The target, a universal stress protein from Actinokineospora: MKDGLAVIVVGVDGSQASLNAFAWSAGMARRENARLVLVYVEPLANPAYWTGVGVAGAREAAVAYVDELHLDGTRYLDPIGVPWEVVHISGDPARGIEAAAEQVGADCIVVGRSRHGRVTRNLISDAARPVVVVP

The starting design, a 64-residue minibinder: MKLVIYLEKDSDTPEVTKLVSEIIKKAKELAKEKGKEIYKPVSAPEGETLVEALEEALAYLKSL

Predicted structure:
Amino acid sequence: MKDGLAVIVVGVDGSQASLNAFAWSAGMARRENARLVLVYVEPLANPAYWTGVGVAGAREAAVAYVDELHLDGTRYLDPIGVPWEVVHISGDPARGIEAAAEQVGADCIVVGRSRHGRVTRNLISDAARPVVVVP
Amino acid sequence: MKLVIYLEKDSDTPEVTKLVSEIIKKAKELAKEKGKEIYKPVSAPEGETLVEALEEALAYLKSL
Repeated sequence: MKDGLAVIVVGVDGSQASLNAFAWSAGMARRENARLVLVYVEPLANPAYWTGVGVAGAREAAVAYVDELHLDGTRYLDPIGVPWEVVHISGDPARGIEAAAEQVGADCIVVGRSRHGRVTRNLISDAARPVVVVP
Repeated sequence: MKLVIYLEKDSDTPEVTKLVSEIIKKAKELAKEKGKEIYKPVSAPEGETLVEALEEALAYLKSL
């Protein structure tokens, strides 16, 4: 669909809401023949930063989560013919998701409704493209 | 552009997906045409289905 919906960004962070967003966006990507870009923004202000061991553990957990995302792509997206990639960056989640969306030329951003609402509000405030919020 | 679509549980259906896609495609056209600033939060109010809300949003965008 050259002139339609071709690229979907989904923000993922391991929460149930982000899993719901992933599932919904996979369905839309399949139906629209779009590719799906999974964006994980590793937060700079990780509570684990209070200890040096905690910082190393937080980085290890982030790397493990990215590995899980690649497994999810292989397990759930390959069988339905949805092309995909994982983007892993560090920073503010809302700014990171928007920056990744700009870099890949996303037609829309799909996110889960977060428990705190701050990332969703900030993303919507700065969005340059449509945002879909999945409960 | 601040077009935001708030989905509901169990909205992964062909009907909802198609409407969301048409809304996004129309928003993309409007952004190309004039770089229009669009502010449209889309959600189903009490007494209205998500599909009805999406149809209203699409009609609104087409009227621009």

The binder's first strand pairs with the target strand at Val131 and Val133. The following loop and helix cover target Trp24, Met28, Arg31 and Glu32, reaching toward Leu5 and Asp107. All structures and binding effects here, however plausible, are computed rather than measured. Swapped residues always belong to the binder, and the starting design is initially the current lead.

Problem: What happens with Tyr6 to Asn and Ser11 to Leu?

Solution: The mutant ranks far worse. Tyr6 rests on target Val133, which the smaller Asn hardly reaches. In the loop, Leu11 leans on target Trp24, but the backbone hydrogen bond there disappears, as does packing by binder Lys9, Asp12 and Pro14, suggesting a displaced loop.

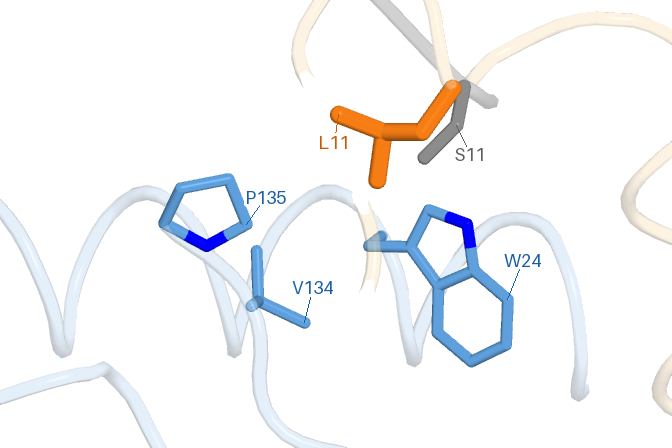
Ser11 to Leu near target Trp24, Val134 and Pro135, with the old side chain gray, the new one orange and target residues blue. In every panel, a dashed line is a polar contact in that particular model; the discussion ignores those that don't recur across predictions.

Problem: How do Val4 to Ile and Lys9 to Glu fare?

Solution: The ranking is essentially unchanged, so the current lead stays. Ile4 covers target Ile124 as Val did, and Glu9 still lies against target Pro135. That loop contact apparently needs no positive charge.

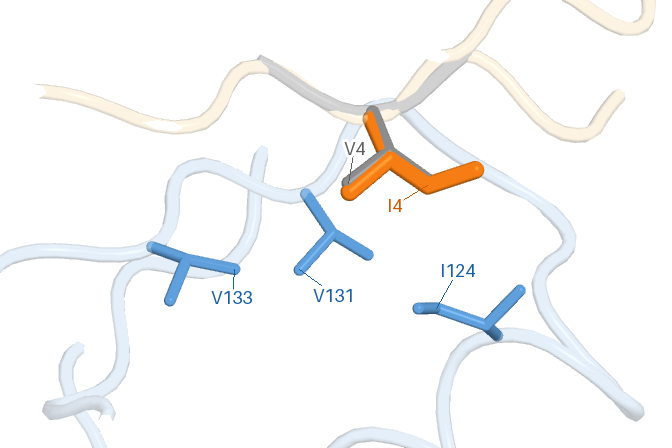
Val4 to Ile beside target Ile124, Val131 and Val133.

Problem: What follows from Leu7 to Tyr with Val20 to Met?

Solution: This is a much poorer predicted binder. In the current lead, Leu7 in the loop and Val20 in the helix both touch target Trp24, and Leu7 also meets Val132. The mutant cannot be placed reliably, so crowding by the larger side chains is only a guess.

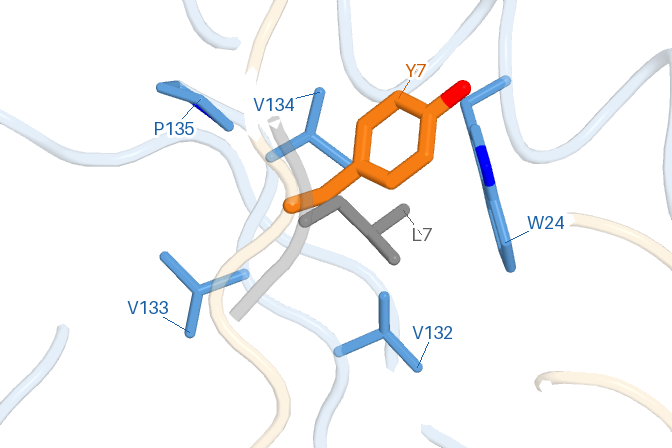
Leu7 to Tyr near target Trp24 and Val132 through Pro135.

Problem: What about Tyr6 to Ile and Ile24 to Glu?

Solution: The pair is computed to be strongly unfavorable, and no dependable complex emerges. Ile24 normally sits against target Leu5, Cys108 and Pro130, a nonpolar patch where a charge is probably costly. Removing the Tyr6 ring from target Val133 may also contribute.

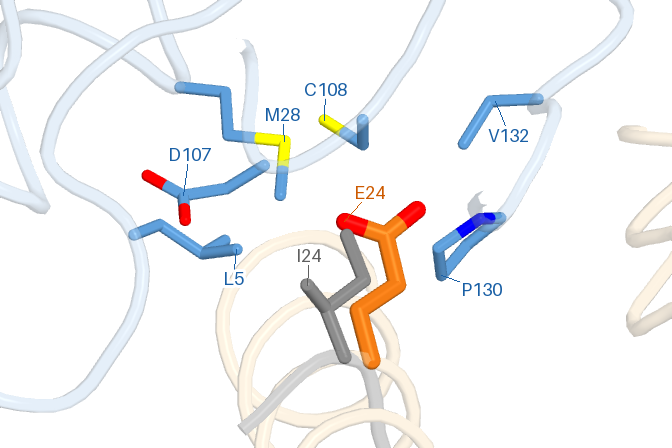
Ile24 to Glu near target Leu5, Cys108 and Pro130.

Problem: How does Leu3 to Phe with Leu7 to Met compare?

Solution: It ranks worse. Phe3 retains the backbone bond to target Val131 but loses the packing on Pro130. Met7 keeps the old contacts and adds target Val134, while binder Thr17 loses its hydrogen bond to target Arg31. The losses seem to outweigh the extra reach.

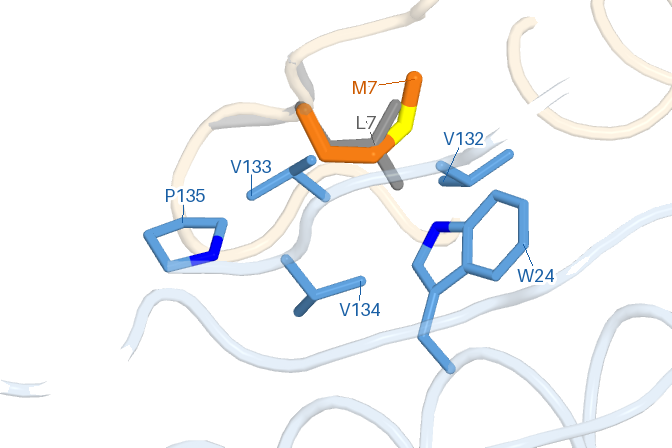
Leu7 to Met beside target Trp24, Val132 and Val134.

Problem: What comes of Leu7 to Ile and Val20 to Tyr?

Solution: A far poorer predicted binder results. Ile7 touches more of the target strand, but Tyr20 only grazes target Trp24, where Val sat snugly. Binder Met1 and Leu3 leave target Pro130, and Ser11 loses its bond to Trp24, suggesting that the binder shifts to accommodate the swaps.

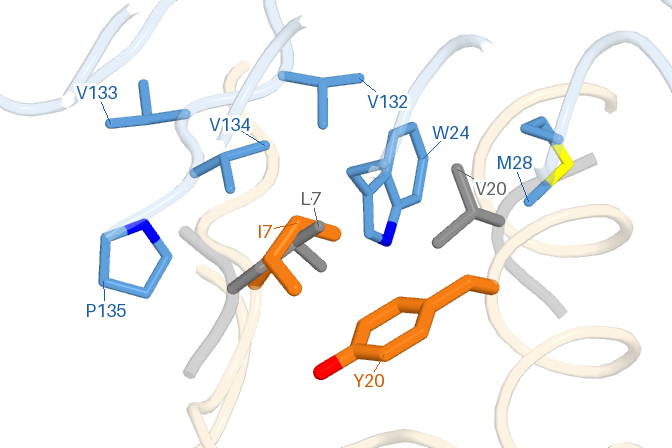
Leu7 to Ile and Val20 to Tyr near target Trp24, Met28 and Val132.

Problem: Where do Leu3 to Ile and Asp12 to Leu leave the design?

Solution: It ranks about level with the current lead, which is retained. Ile3 preserves the contacts with target Pro130 and Val131. Leu12 gives up the salt bridge to target Arg31 and lies against Trp24 and Gly27, while binder Ser11 loses its hydrogen bond. Nonpolar packing may offset the polar losses.

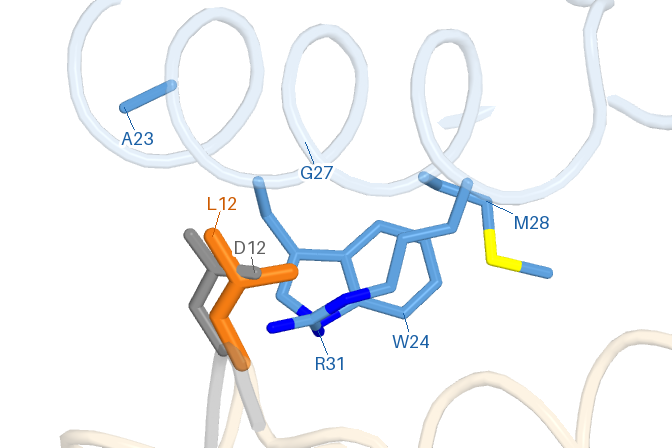
Asp12 to Leu near target Trp24, Gly27 and Arg31.

Problem: What do Val16 to Leu and Val20 to Pro do?

Solution: They are computed to be highly unfavorable, leaving the binding position uncertain. In the current lead, Val16 brushes target Trp24 and Val20 presses against it. Proline lacks the backbone hydrogen a helix needs, so it may distort this face, though Leu16 could share the blame.

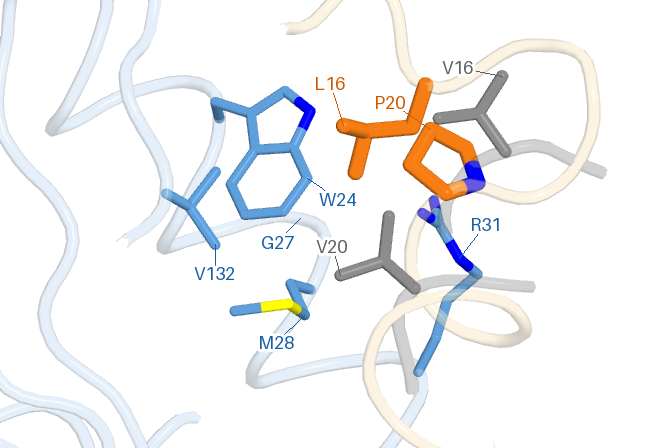
Val20 to Pro and Val16 to Leu near target Trp24, Met28 and Arg31.

Problem: What is the effect of Ser21 to Ala and Lys28 to His?

Solution: The mutant is a better predicted binder and becomes the current lead. Ala21 drops a hydrogen bond to target Glu32 but stays in contact, and alanine suits helices. Lys28 had a salt bridge to target Asp107 and a hydrogen bond to the Gly4 backbone. His28 instead nestles against Gly4, Asp107 and Pro130, bonding to the Asp107 backbone. A compact ring may fit these loops better, although neither swap is tested alone.

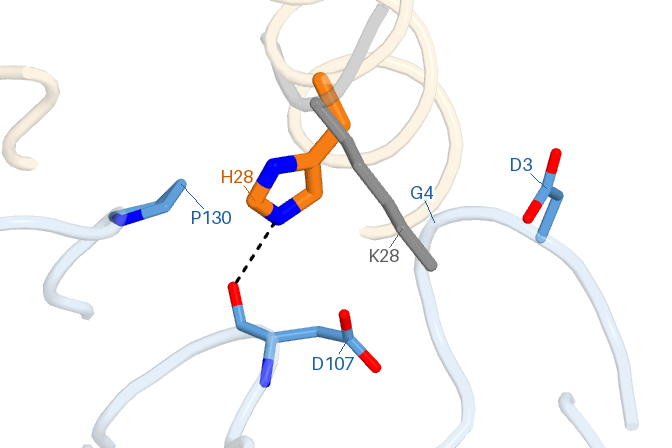
Lys28 to His beside target Gly4, Asp107 and Pro130.

Problem: How do Lys2 to Arg and Tyr6 to Arg perform?

Solution: Together they rank worse. In the current lead, Lys2 hydrogen-bonds to the backbone of target Ile124 and Ser125. Arg2 makes neither bond despite its matching charge, and Arg6 only skims target Val133, apparently a poor substitute for the ring.

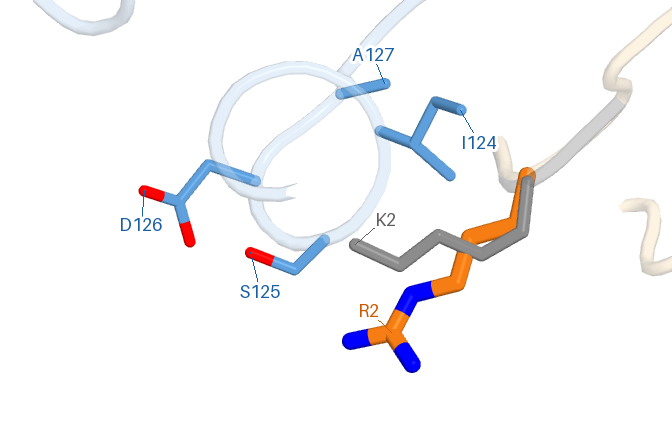
Lys2 to Arg near target Ile124 through Ala127.

Problem: What results from Lys9 to Val with Ile24 to Phe?

Solution: The design ranks much worse. Val9 trades target Pro135 for Trp24 and a backbone bond to Val133. Phe24 adds target Leu5 and Val132 to its neighbors, while binder Met1 leaves target Arg129. These contacts do not clearly explain so large a drop.

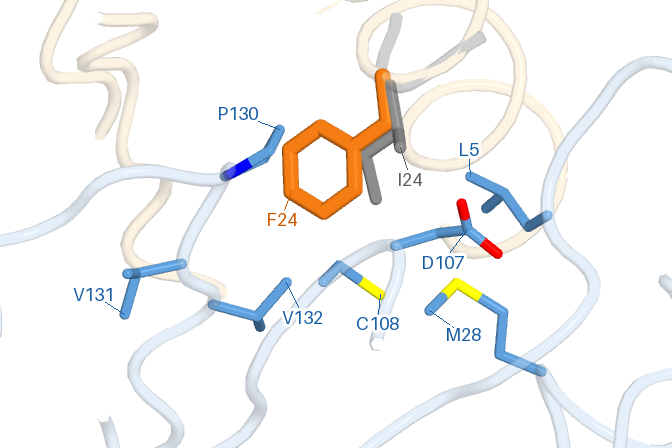
Ile24 to Phe near target Leu5, Cys108, Pro130 and Val132.

Problem: How about Leu7 to Thr and Ala21 to Asp?

Solution: This combination is computed to be unfavorable. The smaller Thr7 gains a hydrogen bond to the target Val133 backbone but no longer covers Val132. Asp21 bonds to the target Leu5 backbone, yet brings its negative charge close to Glu32. Lost packing and repulsion are both plausible costs.

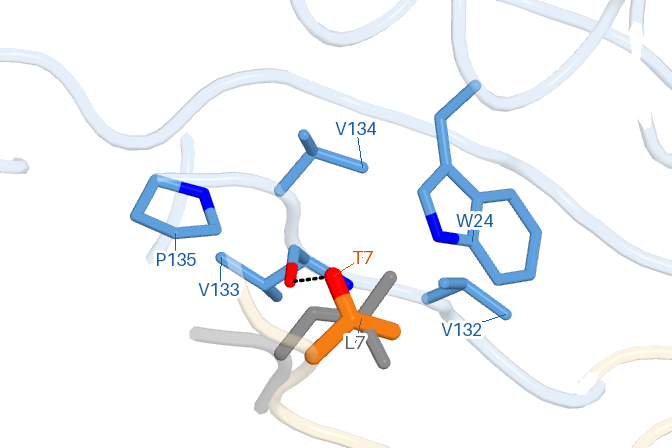
Leu7 to Thr beside target Trp24, Val132 and Val133.

Problem: What happens after Ile5 to Lys and Glu8 to Arg?

Solution: The mutant is a far poorer predicted binder, with no trustworthy placement. Glu8 scarcely meets target Pro135, whereas the Ile5 backbone pairs with target Val131 and Val133. Lysine has less preference for strands and may unsettle that pairing.

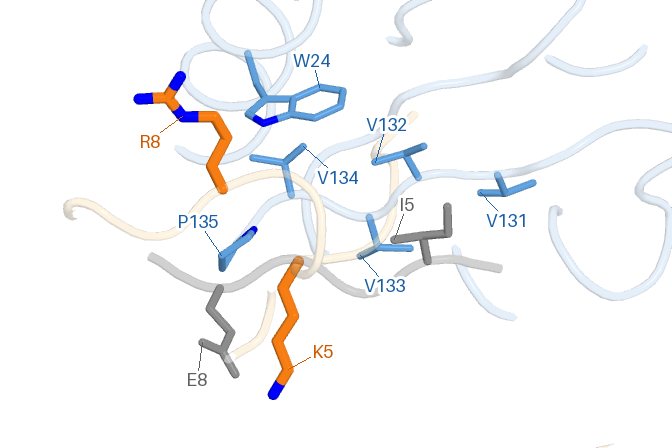
Ile5 to Lys and Glu8 to Arg, laid onto the earlier design's pose, near target Trp24 and Val131 through Pro135.

Problem: How do Met1 to Leu and Leu3 to Met compare?

Solution: They rank worse. Leu1 stays on target Pro130 but exchanges packing against Arg129 for a backbone bond. Met3 keeps the contacts of Leu3, so the cause of the decline is unclear.

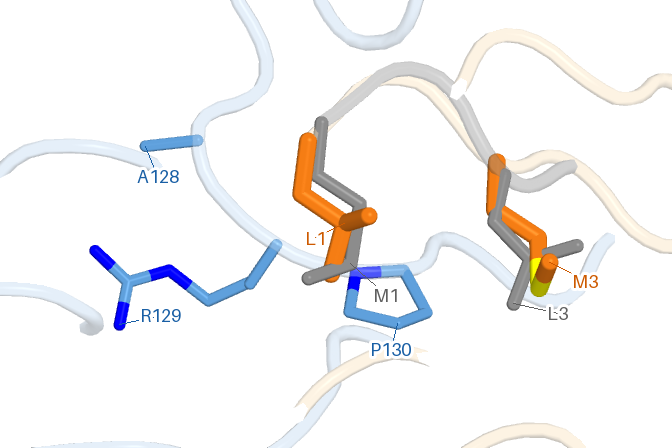
Met1 to Leu and Leu3 to Met beside target Ala128, Arg129 and Pro130.

Problem: What follows from Lys2 to Met and Val20 to Trp?

Solution: The swaps are computed to be very unfavorable, and the complex cannot be modelled with confidence. Met2 lacks the amino group that bonds to the target backbone around Ser125, and Trp20 may be too bulky beside target Trp24.

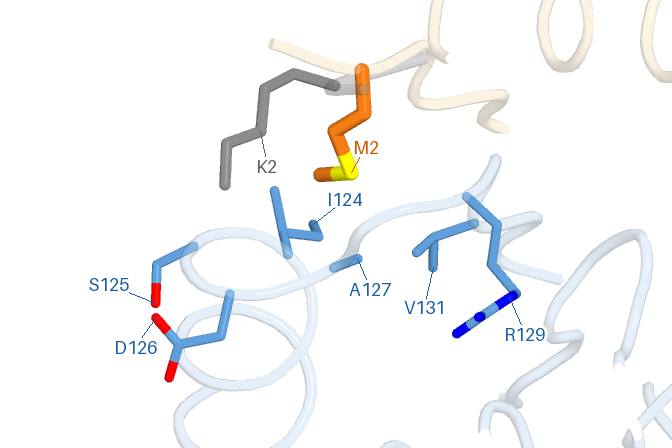
Lys2 to Met near target Ile124, Ser125 and Ala127.

Problem: What do Lys25 to Met and Pro41 to Thr bring?

Solution: The mutant ranks better and becomes the current lead. Lys25 had a salt bridge to target Glu32 but sat close to the target's positive Lys2. Neutral Met25 lies against target Gly4 and Leu5, plausibly relieving repulsion. Binder Val20 and Ile24 also gain target Met28 and Leu5, respectively. Position 41, in the second strand, has no lasting target contact either way, though an indirect contribution remains possible.

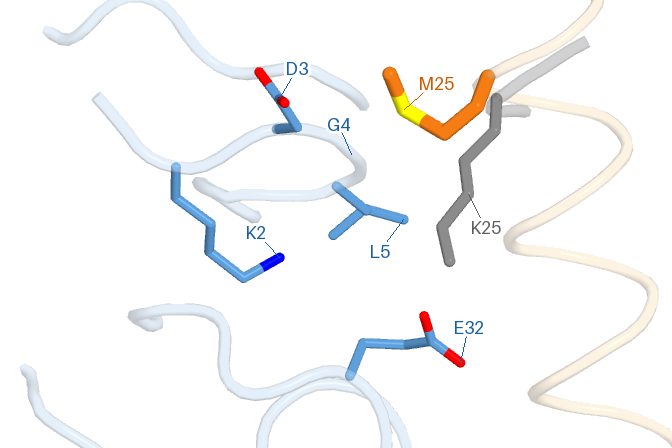
Lys25 to Met near target Lys2, Gly4, Leu5 and Glu32.

The best design carries Ser21 to Ala, Lys25 to Met, Lys28 to His and Pro41 to Thr. It has a confidently modelled interface and is a far better predicted binder than the start.

Its sequence: MKLVIYLEKDSDTPEVTKLVAEIIMKAHELAKEKGKEIYKTVSAPEGETLVEALEEALAYLKSL

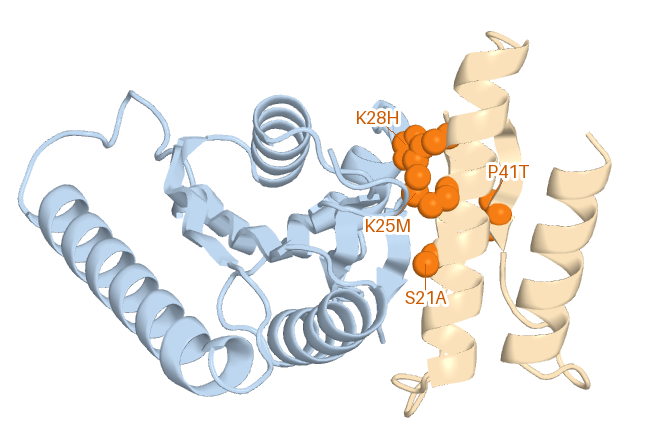
The final complex, with the target pale blue, the binder pale orange and side chains that differ from the start as orange spheres.

The predictions favor a binder whose Leu3 and Ile5 pair with target Val131 and Val133, with medium-sized nonpolar side chains at positions 3 and 4. They favor keeping Met1 on target Arg129 and Pro130, Lys2 bonded near target Ser125, and Tyr6 on target Val133. Binder Leu7 and Val20 flank target Trp24, and binder Ile24 covers target Leu5, Cys108 and Pro130. Every mutant altering these three ranks lower, although each carries two swaps.

Along the helix, the predictions favor small Ala21 beside target Glu32, nonpolar Met25 on target Leu5 and His28 against target Asp107, even at the expense of salt bridges. They argue against bulk or proline at binder position 20, charge at 5, 6 or 24, and like charges placed near target Glu32 or Lys2.